Edits to a nanobody against an IS110 family transposase

A phenylalanine near the end of the target chain, the first of an adjacent pair in a helix, was the most distinctive residue of the site. The target was an IS110 family transposase, possibly a single domain of it, and the binder was a 116-residue nanobody. All structures and binding effects described here are computed predictions, not measurements.

Target sequence: MKYYSGLDVSLKETFISIVDEKGKIVKEEVVASESDAIAKCLLDQDKRYEVIGIESGQLSISMCKELRSFGLPVVCVDARHMAAALDFFRN

Starting nanobody: EVQLQASGGGLVQAGGSLRLSCAASRSIFSFLITGWYRQAPGKQRELVASIVDDGYRIYPDSVKGRFAISRDNAENTVYLQMNSLKPEDTAVYYCNTLDFDLRKFWGQGTQVTVSS

Backbone model:
Amino acid sequence: MKYYSGLDVSLKETFISIVDEKGKIVKEEVVASESDAIAKCLLDQDKRYEVIGIESGQLSISMCKELRSFGLPVVCVDARHMAAALDFFRN
Amino acid sequence: EVQLQASGGGLVQAGGSLRLSCAASRSIFSFLITGWYRQAPGKQRELVASIVDDGYRIYPDSVKGRFAISRDNAENTVYLQMNSLKPEDTAVYYCNTLDFDLRKFWGQGTQVTVSS
Repeated sequence: MKYYSGLDVSLKETFISIVDEKGKIVKEEVVASESDAIAKCLLDQDKRYEVIGIESGQLSISMCKELRSFGLPVVCVDARHMAAALDFFRN
Repeated sequence: EVQLQASGGGLVQAGGSLRLSCAASRSIFSFLITGWYRQAPGKQRELVASIVDDGYRIYPDSVKGRFAISRDNAENTVYLQMNSLKPEDTAVYYCNTLDFDLRKFWGQGTQVTVSS
């Protein structure tokens, strides 16, 4: 089963959604907007993510780089592009 | 309208290497994501490499360490370097793009055949 995640990063909190390849939401969680908290949540699911999309403004570029350093396949896209970018990776 | 032309396929022995090219009819800076897909007969198409506009590259585990995607902005071309080829890599390979207007474009495929 292939998994995908979307991250909505705000100043204090990040909303995490995890979906399967059919688009079914399998988990939603809110964590502190810190790279280690986000990475811990994602890695604790014991799932292989094909791609993780990050939505938001000014913070998403630095967060994207930090999460990539944990080995997570994070791409930084604005909200207008998020659904299309994730769909590209799904086929 | 974007035209993509994939080339560089052929017959190669296991352990060998090939370099595929995807030439675009316009600047590759207009692409948000470019990817290489492959499809073997009777199988679903699968992504084997992608590059995002900021240069970040993503590979599935099946090819990680063996395949490398790159781009050459002066040539408007995206490449796939395939090393340590296995018979399981035999497929038609396609390049695909998503531009910033969220339009998807597919190139014609190129056949890669890896003999044992």

Residues are numbered sequentially along each chain, without an antibody numbering scheme. At the start, binder Ile33, Tyr37, Asn96 and Leu98 surrounded that phenylalanine, target Phe88. The binder's CDR2 loop lay against target Arg68, Pro73 and Val75, and CDR3 reached target His81 and Ala84. Each mutant was made from the working design, the best binder so far, and compared with it.

The first edit, serine 50 to tyrosine in CDR2, left predicted binding about the same. Serine had only grazed target Phe89, whereas tyrosine packed against both Phe88 and Phe89. Binder Tyr37, however, lost its hold on target Phe88 and Asn91, which may have cancelled the gain. Serine was retained.

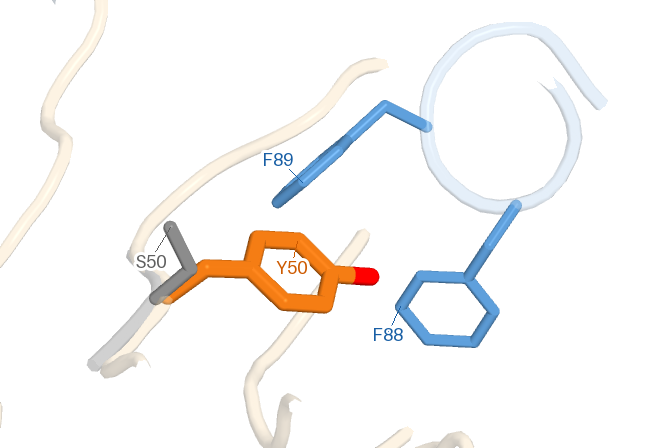
Serine 50 to tyrosine beside target Phe88 and Phe89, with the old side chain in gray, the new one in orange and the target's residues in blue. These views use one predicted model apiece and draw its polar contacts as dashes; a bond that most other predictions lack is treated as absent in the text.

Changing tyrosine 56 to tryptophan, also in CDR2, weakened predicted binding. Tyrosine had rested on target Arg68 and Pro73, and the larger ring may not have fitted there. The mutant could not be placed reliably on the target and was dropped.

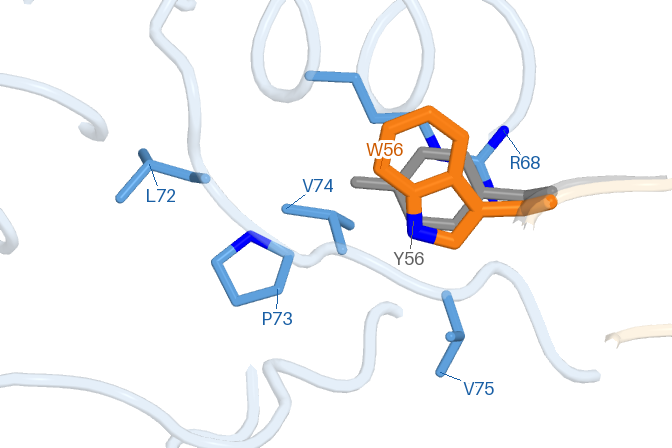
Tyrosine 56 to tryptophan near target Arg68, Pro73 and Val75.

Tyrosine 56 to leucine, with asparagine 96 to valine in CDR3, was inferior by the score and was discarded. The original residues had contacted target Arg68 and Pro73, and target Phe88, respectively. No dependable complex emerged, and neither edit could be blamed individually.

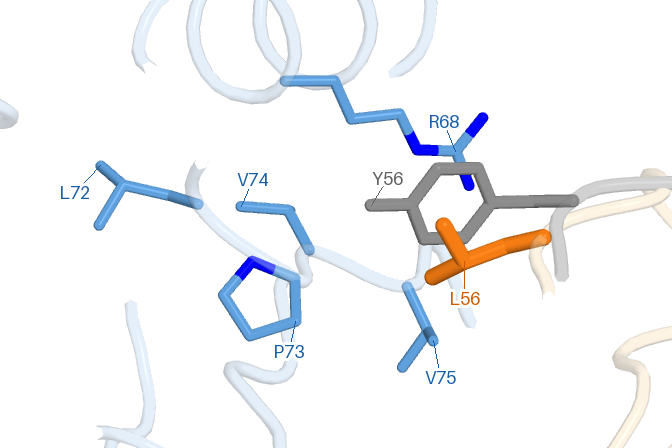
Tyrosine 56 to leucine near target Arg68, Pro73 and Val75.

Threonine 34 to isoleucine in CDR1 was predicted to be harmless, though without benefit. Both side chains only brushed target Phe88, so the added hydrophobicity apparently had little to act on. Threonine stayed.

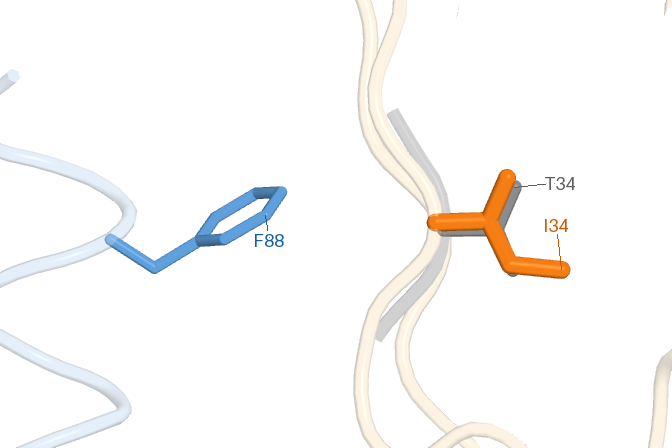
Threonine 34 to isoleucine beside target Phe88.

With valine 52 to tryptophan in CDR2, predicted affinity was higher. Valine had reached only target Val75, but the indole spread across Val51, Val75, Val77, Ala85 and Phe89. Binder Ile58 also gained target Val51 and Pro73, although binder Ile33 lost target Phe89. The broad ring probably covered a hydrophobic patch too wide for valine. This mutant became the working design.

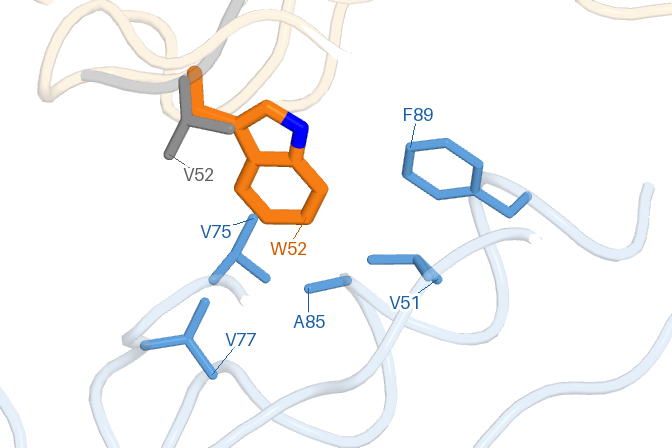
Valine 52 to tryptophan among target Val51, Val75, Val77, Ala85 and Phe89.

Serine 50 to aspartate, combined with tyrosine 56 to methionine, had a strongly negative predicted effect and was not kept. Ser50 had by now settled against target Phe89, and Tyr56 against target Arg68, Pro73 and Val75. The mutant's position was uncertain. Either a charge beside the phenylalanine or the loss of the tyrosine ring could have been responsible.

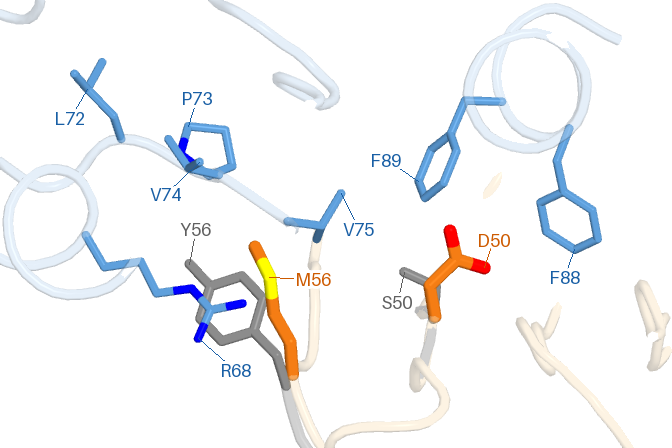
Serine 50 to aspartate and tyrosine 56 to methionine, laid onto the earlier design's pose, with target Arg68, Pro73, Phe88 and Phe89.

Aspartate 54 to glutamate in CDR2 made little difference to predicted affinity. Both acids formed a salt bridge with target Arg68, suggesting that this pairing tolerated the extra length. Aspartate remained.

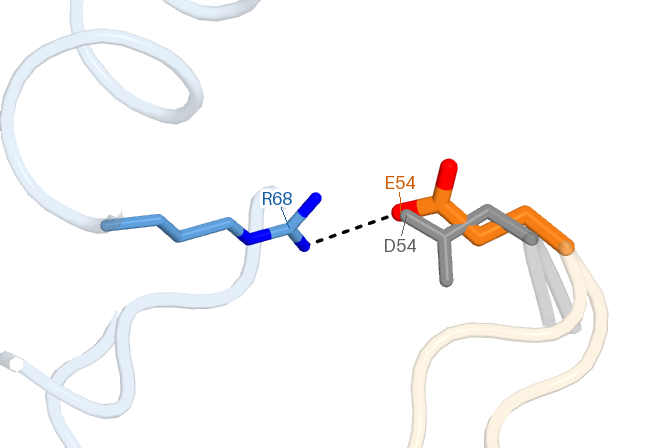
Aspartate 54 to glutamate beside target Arg68.

Leucine 102 to asparagine in CDR3 was predicted to be helpful and was adopted. Asparagine preserved leucine's packing on target His81 and Ala84, while adding hydrogen bonds to His81 and the Arg80 backbone. Binder Leu98 gained target Ala85, and binder Phe100 lost its backbone hydrogen bond to target His81. A short amide appeared to suit this partly polar stretch of helix.

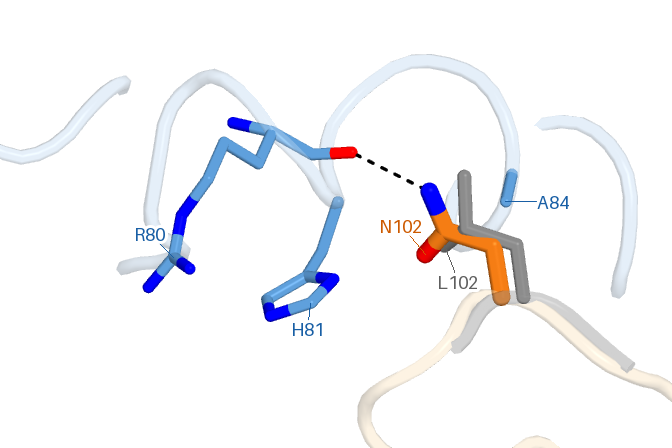
Leucine 102 to asparagine beside target Arg80, His81 and Ala84.

Predicted binding was much weaker after tyrosine 56 to aspartate together with phenylalanine 100 to valine in CDR3. The edits removed the rings lying on the target's Arg68, Pro73 and Val75 patch and on its His81, respectively. No reliable binding arrangement was found, the two effects could not be separated, and both edits were dropped.

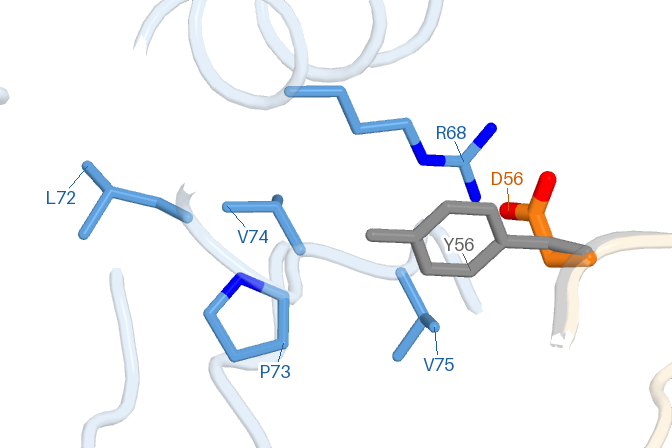
Tyrosine 56 to aspartate, laid onto the earlier design's pose, near target Arg68, Pro73 and Val75.

Asparagine 102 to glutamine lowered predicted affinity. The longer amide still bonded to the target's Arg80 backbone and packed on Ala84, but it lost both the hydrogen bond and the packing with His81. Binder Phe100 recovered its backbone bond to that histidine, apparently without making up the difference. Asparagine, whose reach seemed the better match, was retained.

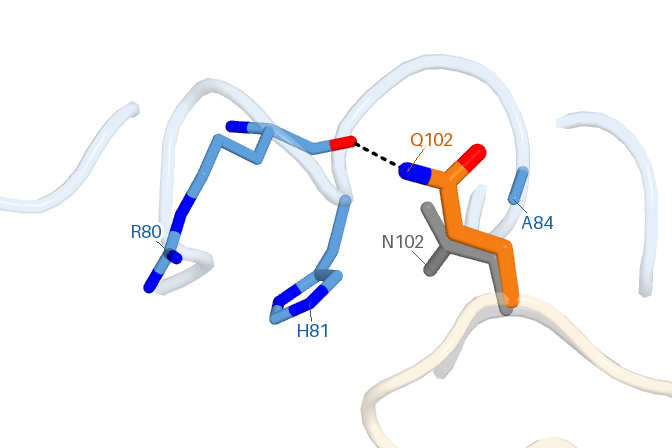
Asparagine 102 to glutamine beside target Arg80, His81 and Ala84.

For lysine 104 to glutamine in CDR3, the predicted effect was positive. Glutamine packed on target Phe88 as lysine had, and also formed a hydrogen bond with Asn91, a plausible source of the gain. Binder Trp106 came against target Asn91 too, while binder Tyr37 stopped packing on target Phe88. The edit was carried forward.

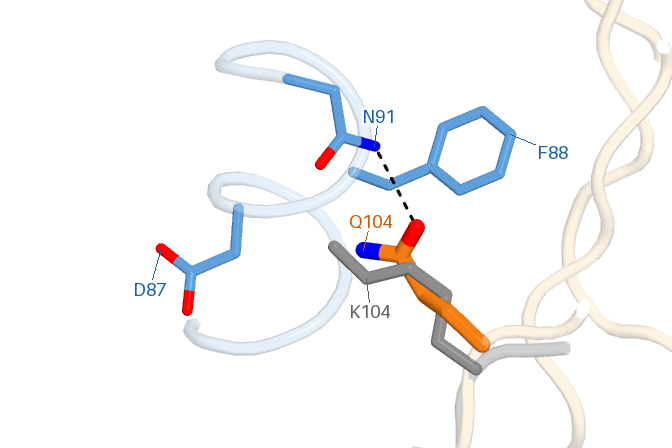
Lysine 104 to glutamine near target Asp87, Phe88 and Asn91.

The mutant carrying tyrosine 56 to phenylalanine and asparagine 96 to isoleucine was superior by the score and became the working design. Phenylalanine kept the packing on target Arg68, Pro73 and Val75, giving up a hydrogen bond that tyrosine had been making to the Leu72 backbone. Isoleucine presented a nonpolar surface to target Phe88 in place of an amide. Binder Leu47 gained contact with that ring as binder Gln104 lost it. Better hydrophobic matching may explain the result, but neither edit was tested alone.

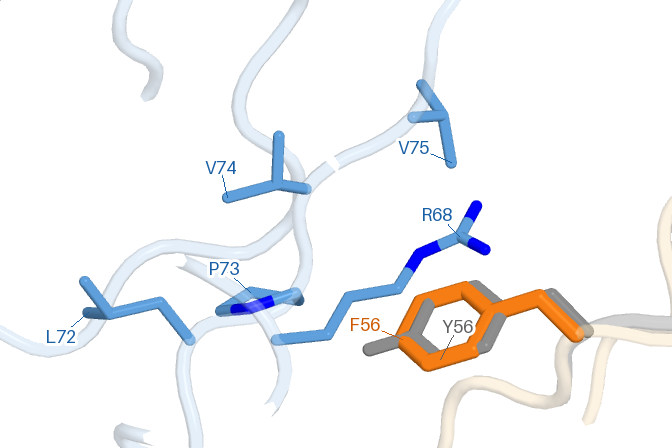
Tyrosine 56 to phenylalanine near target Arg68, Leu72, Pro73 and Val75.

Isoleucine 33 to phenylalanine in CDR1 was predicted to be very harmful and was discarded. The side chain kept target Phe88 and traded Ala85 for Phe89. Binder Tyr37, Leu47 and Ile58 lost their packing on target Asn91, Phe88 and Phe89, respectively. Binder Phe100 and Gln104 regained earlier contacts, but the bulkier ring seemed to have disturbed a closely fitted cluster.

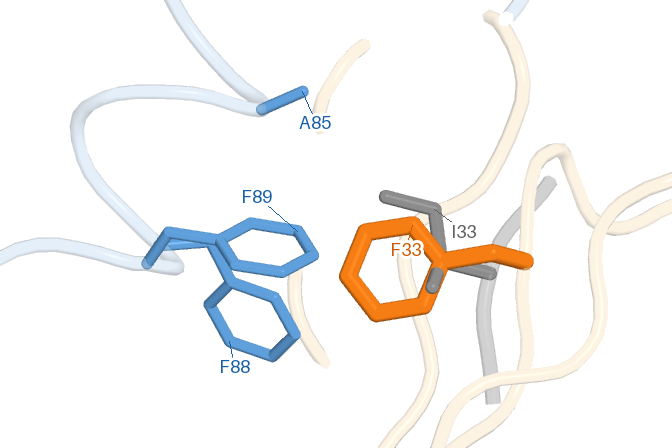
Isoleucine 33 to phenylalanine among target Ala85, Phe88 and Phe89.

Aspartate 54 to asparagine with phenylalanine 56 to alanine gave far lower predicted affinity. The neutral asparagine lost the salt bridge to target Arg68 and only skimmed Cys76. Alanine scarcely reached target Arg68 and Val75, although binder Ile58 picked up the latter. Both losses may have contributed, and neither edit was kept.

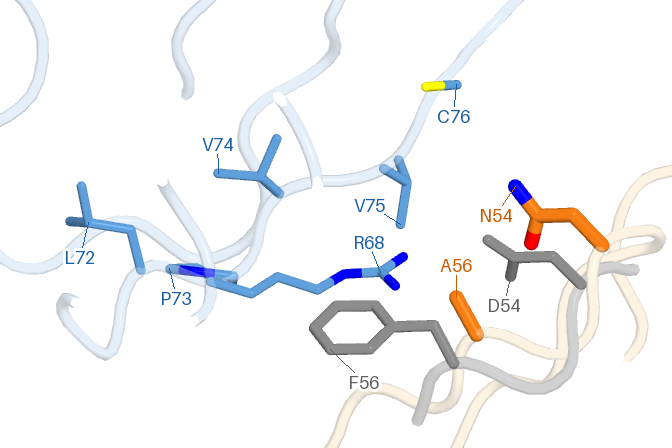
Aspartate 54 to asparagine and phenylalanine 56 to alanine near target Arg68, Pro73, Val75 and Cys76.

Isoleucine 58 to asparagine in CDR2 was greatly inferior by the score. Isoleucine had packed against target Pro73 and Phe89, nonpolar neighbours that probably offered an amide little in return for shedding its water. The mutant had no trustworthy placement, and isoleucine stayed.

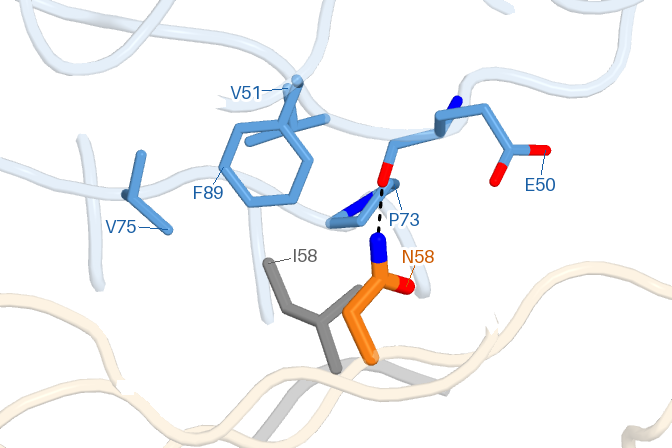
Isoleucine 58 to asparagine near target Val51, Pro73, Val75 and Phe89.

Pairing leucine 32 to glycine in CDR1 with tryptophan 52 to aspartate made predicted binding far weaker. Glycine removed the side chain that had lain on target His81, and aspartate replaced the ring covering target Val75, Val77, Ala85 and Phe89 with a charge. Both changes were plausibly costly, but no convincing complex was obtained. The working design was unchanged.

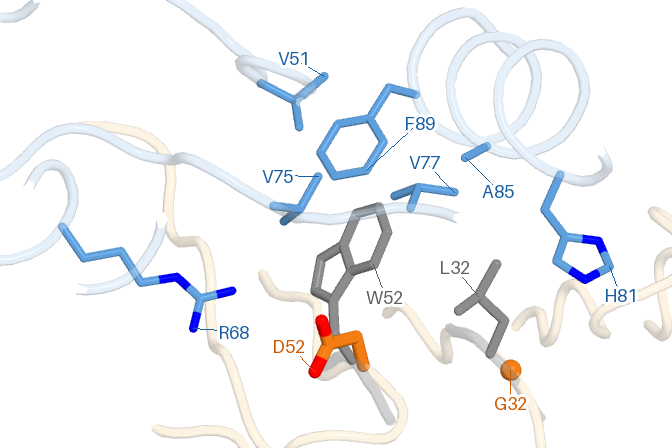
Leucine 32 to glycine and tryptophan 52 to aspartate, laid onto the earlier design's pose, with target Val75, Val77, His81, Ala85 and Phe89.

Phenylalanine 29 to serine in CDR1, together with phenylalanine 100 to leucine, strengthened predicted binding, and both edits were kept. Position 29 had no lasting contact with the target before or after, and Leu100 only grazed target His81, on which phenylalanine had packed. The contacts did not explain the improvement.

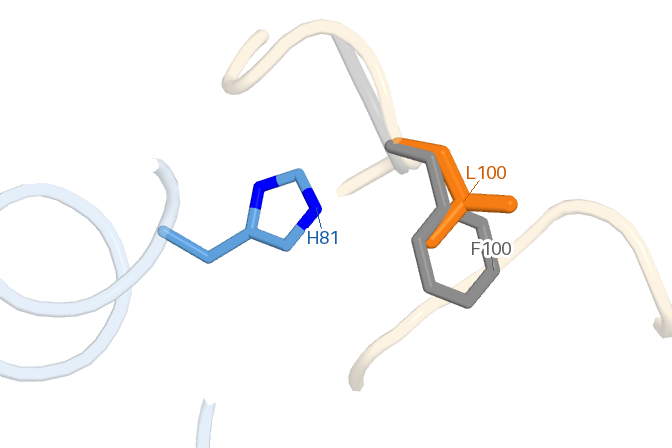
Phenylalanine 100 to leucine beside target His81.

That mutant was the best design overall, with a confidently modelled interface and much stronger predicted binding than the start. It carried Ser29, Trp52, Phe56, Ile96, Leu100, Asn102 and Gln104.

Final nanobody: EVQLQASGGGLVQAGGSLRLSCAASRSISSFLITGWYRQAPGKQRELVASIWDDGFRIYPDSVKGRFAISRDNAENTVYLQMNSLKPEDTAVYYCITLDLDNRQFWGQGTQVTVSS

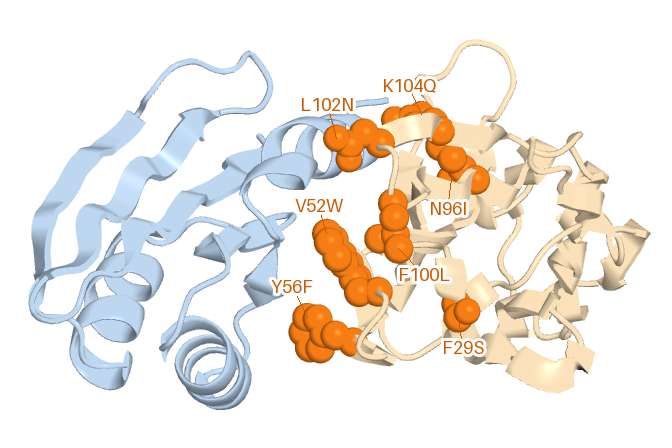
The whole final complex, with the target in pale blue, the binder in pale orange and the side chains that differ from the start as orange spheres.

Taken together, the predictions favored a hydrophobic centre with polar contacts at its edges. Tryptophan at binder position 52 best covered the target's Val51, Val75, Val77, Ala85 and Phe89 patch, supported by isoleucine at 58 and a six-membered aromatic ring at 56. Target Phe88 was enclosed by the binder's aliphatic Ile33, Leu47, Ile96 and Leu98. At the edges, the predictions favored asparagine at binder position 102 for target Arg80 and His81, and glutamine at 104 for target Asn91. Either acid served at binder position 54 opposite target Arg68. In the final model, binder Tyr37 also hydrogen-bonded to the target's terminal backbone, and binder Asp61 formed a salt bridge with target Arg48.

The predictions argued against larger side chains at binder positions 33 and 56, a polar one at 58, and a longer amide at 102. Every mutant with a non-aromatic residue at 56, or with aspartate at 50 or 52, also had weaker predicted binding, although each of those carried a second edit.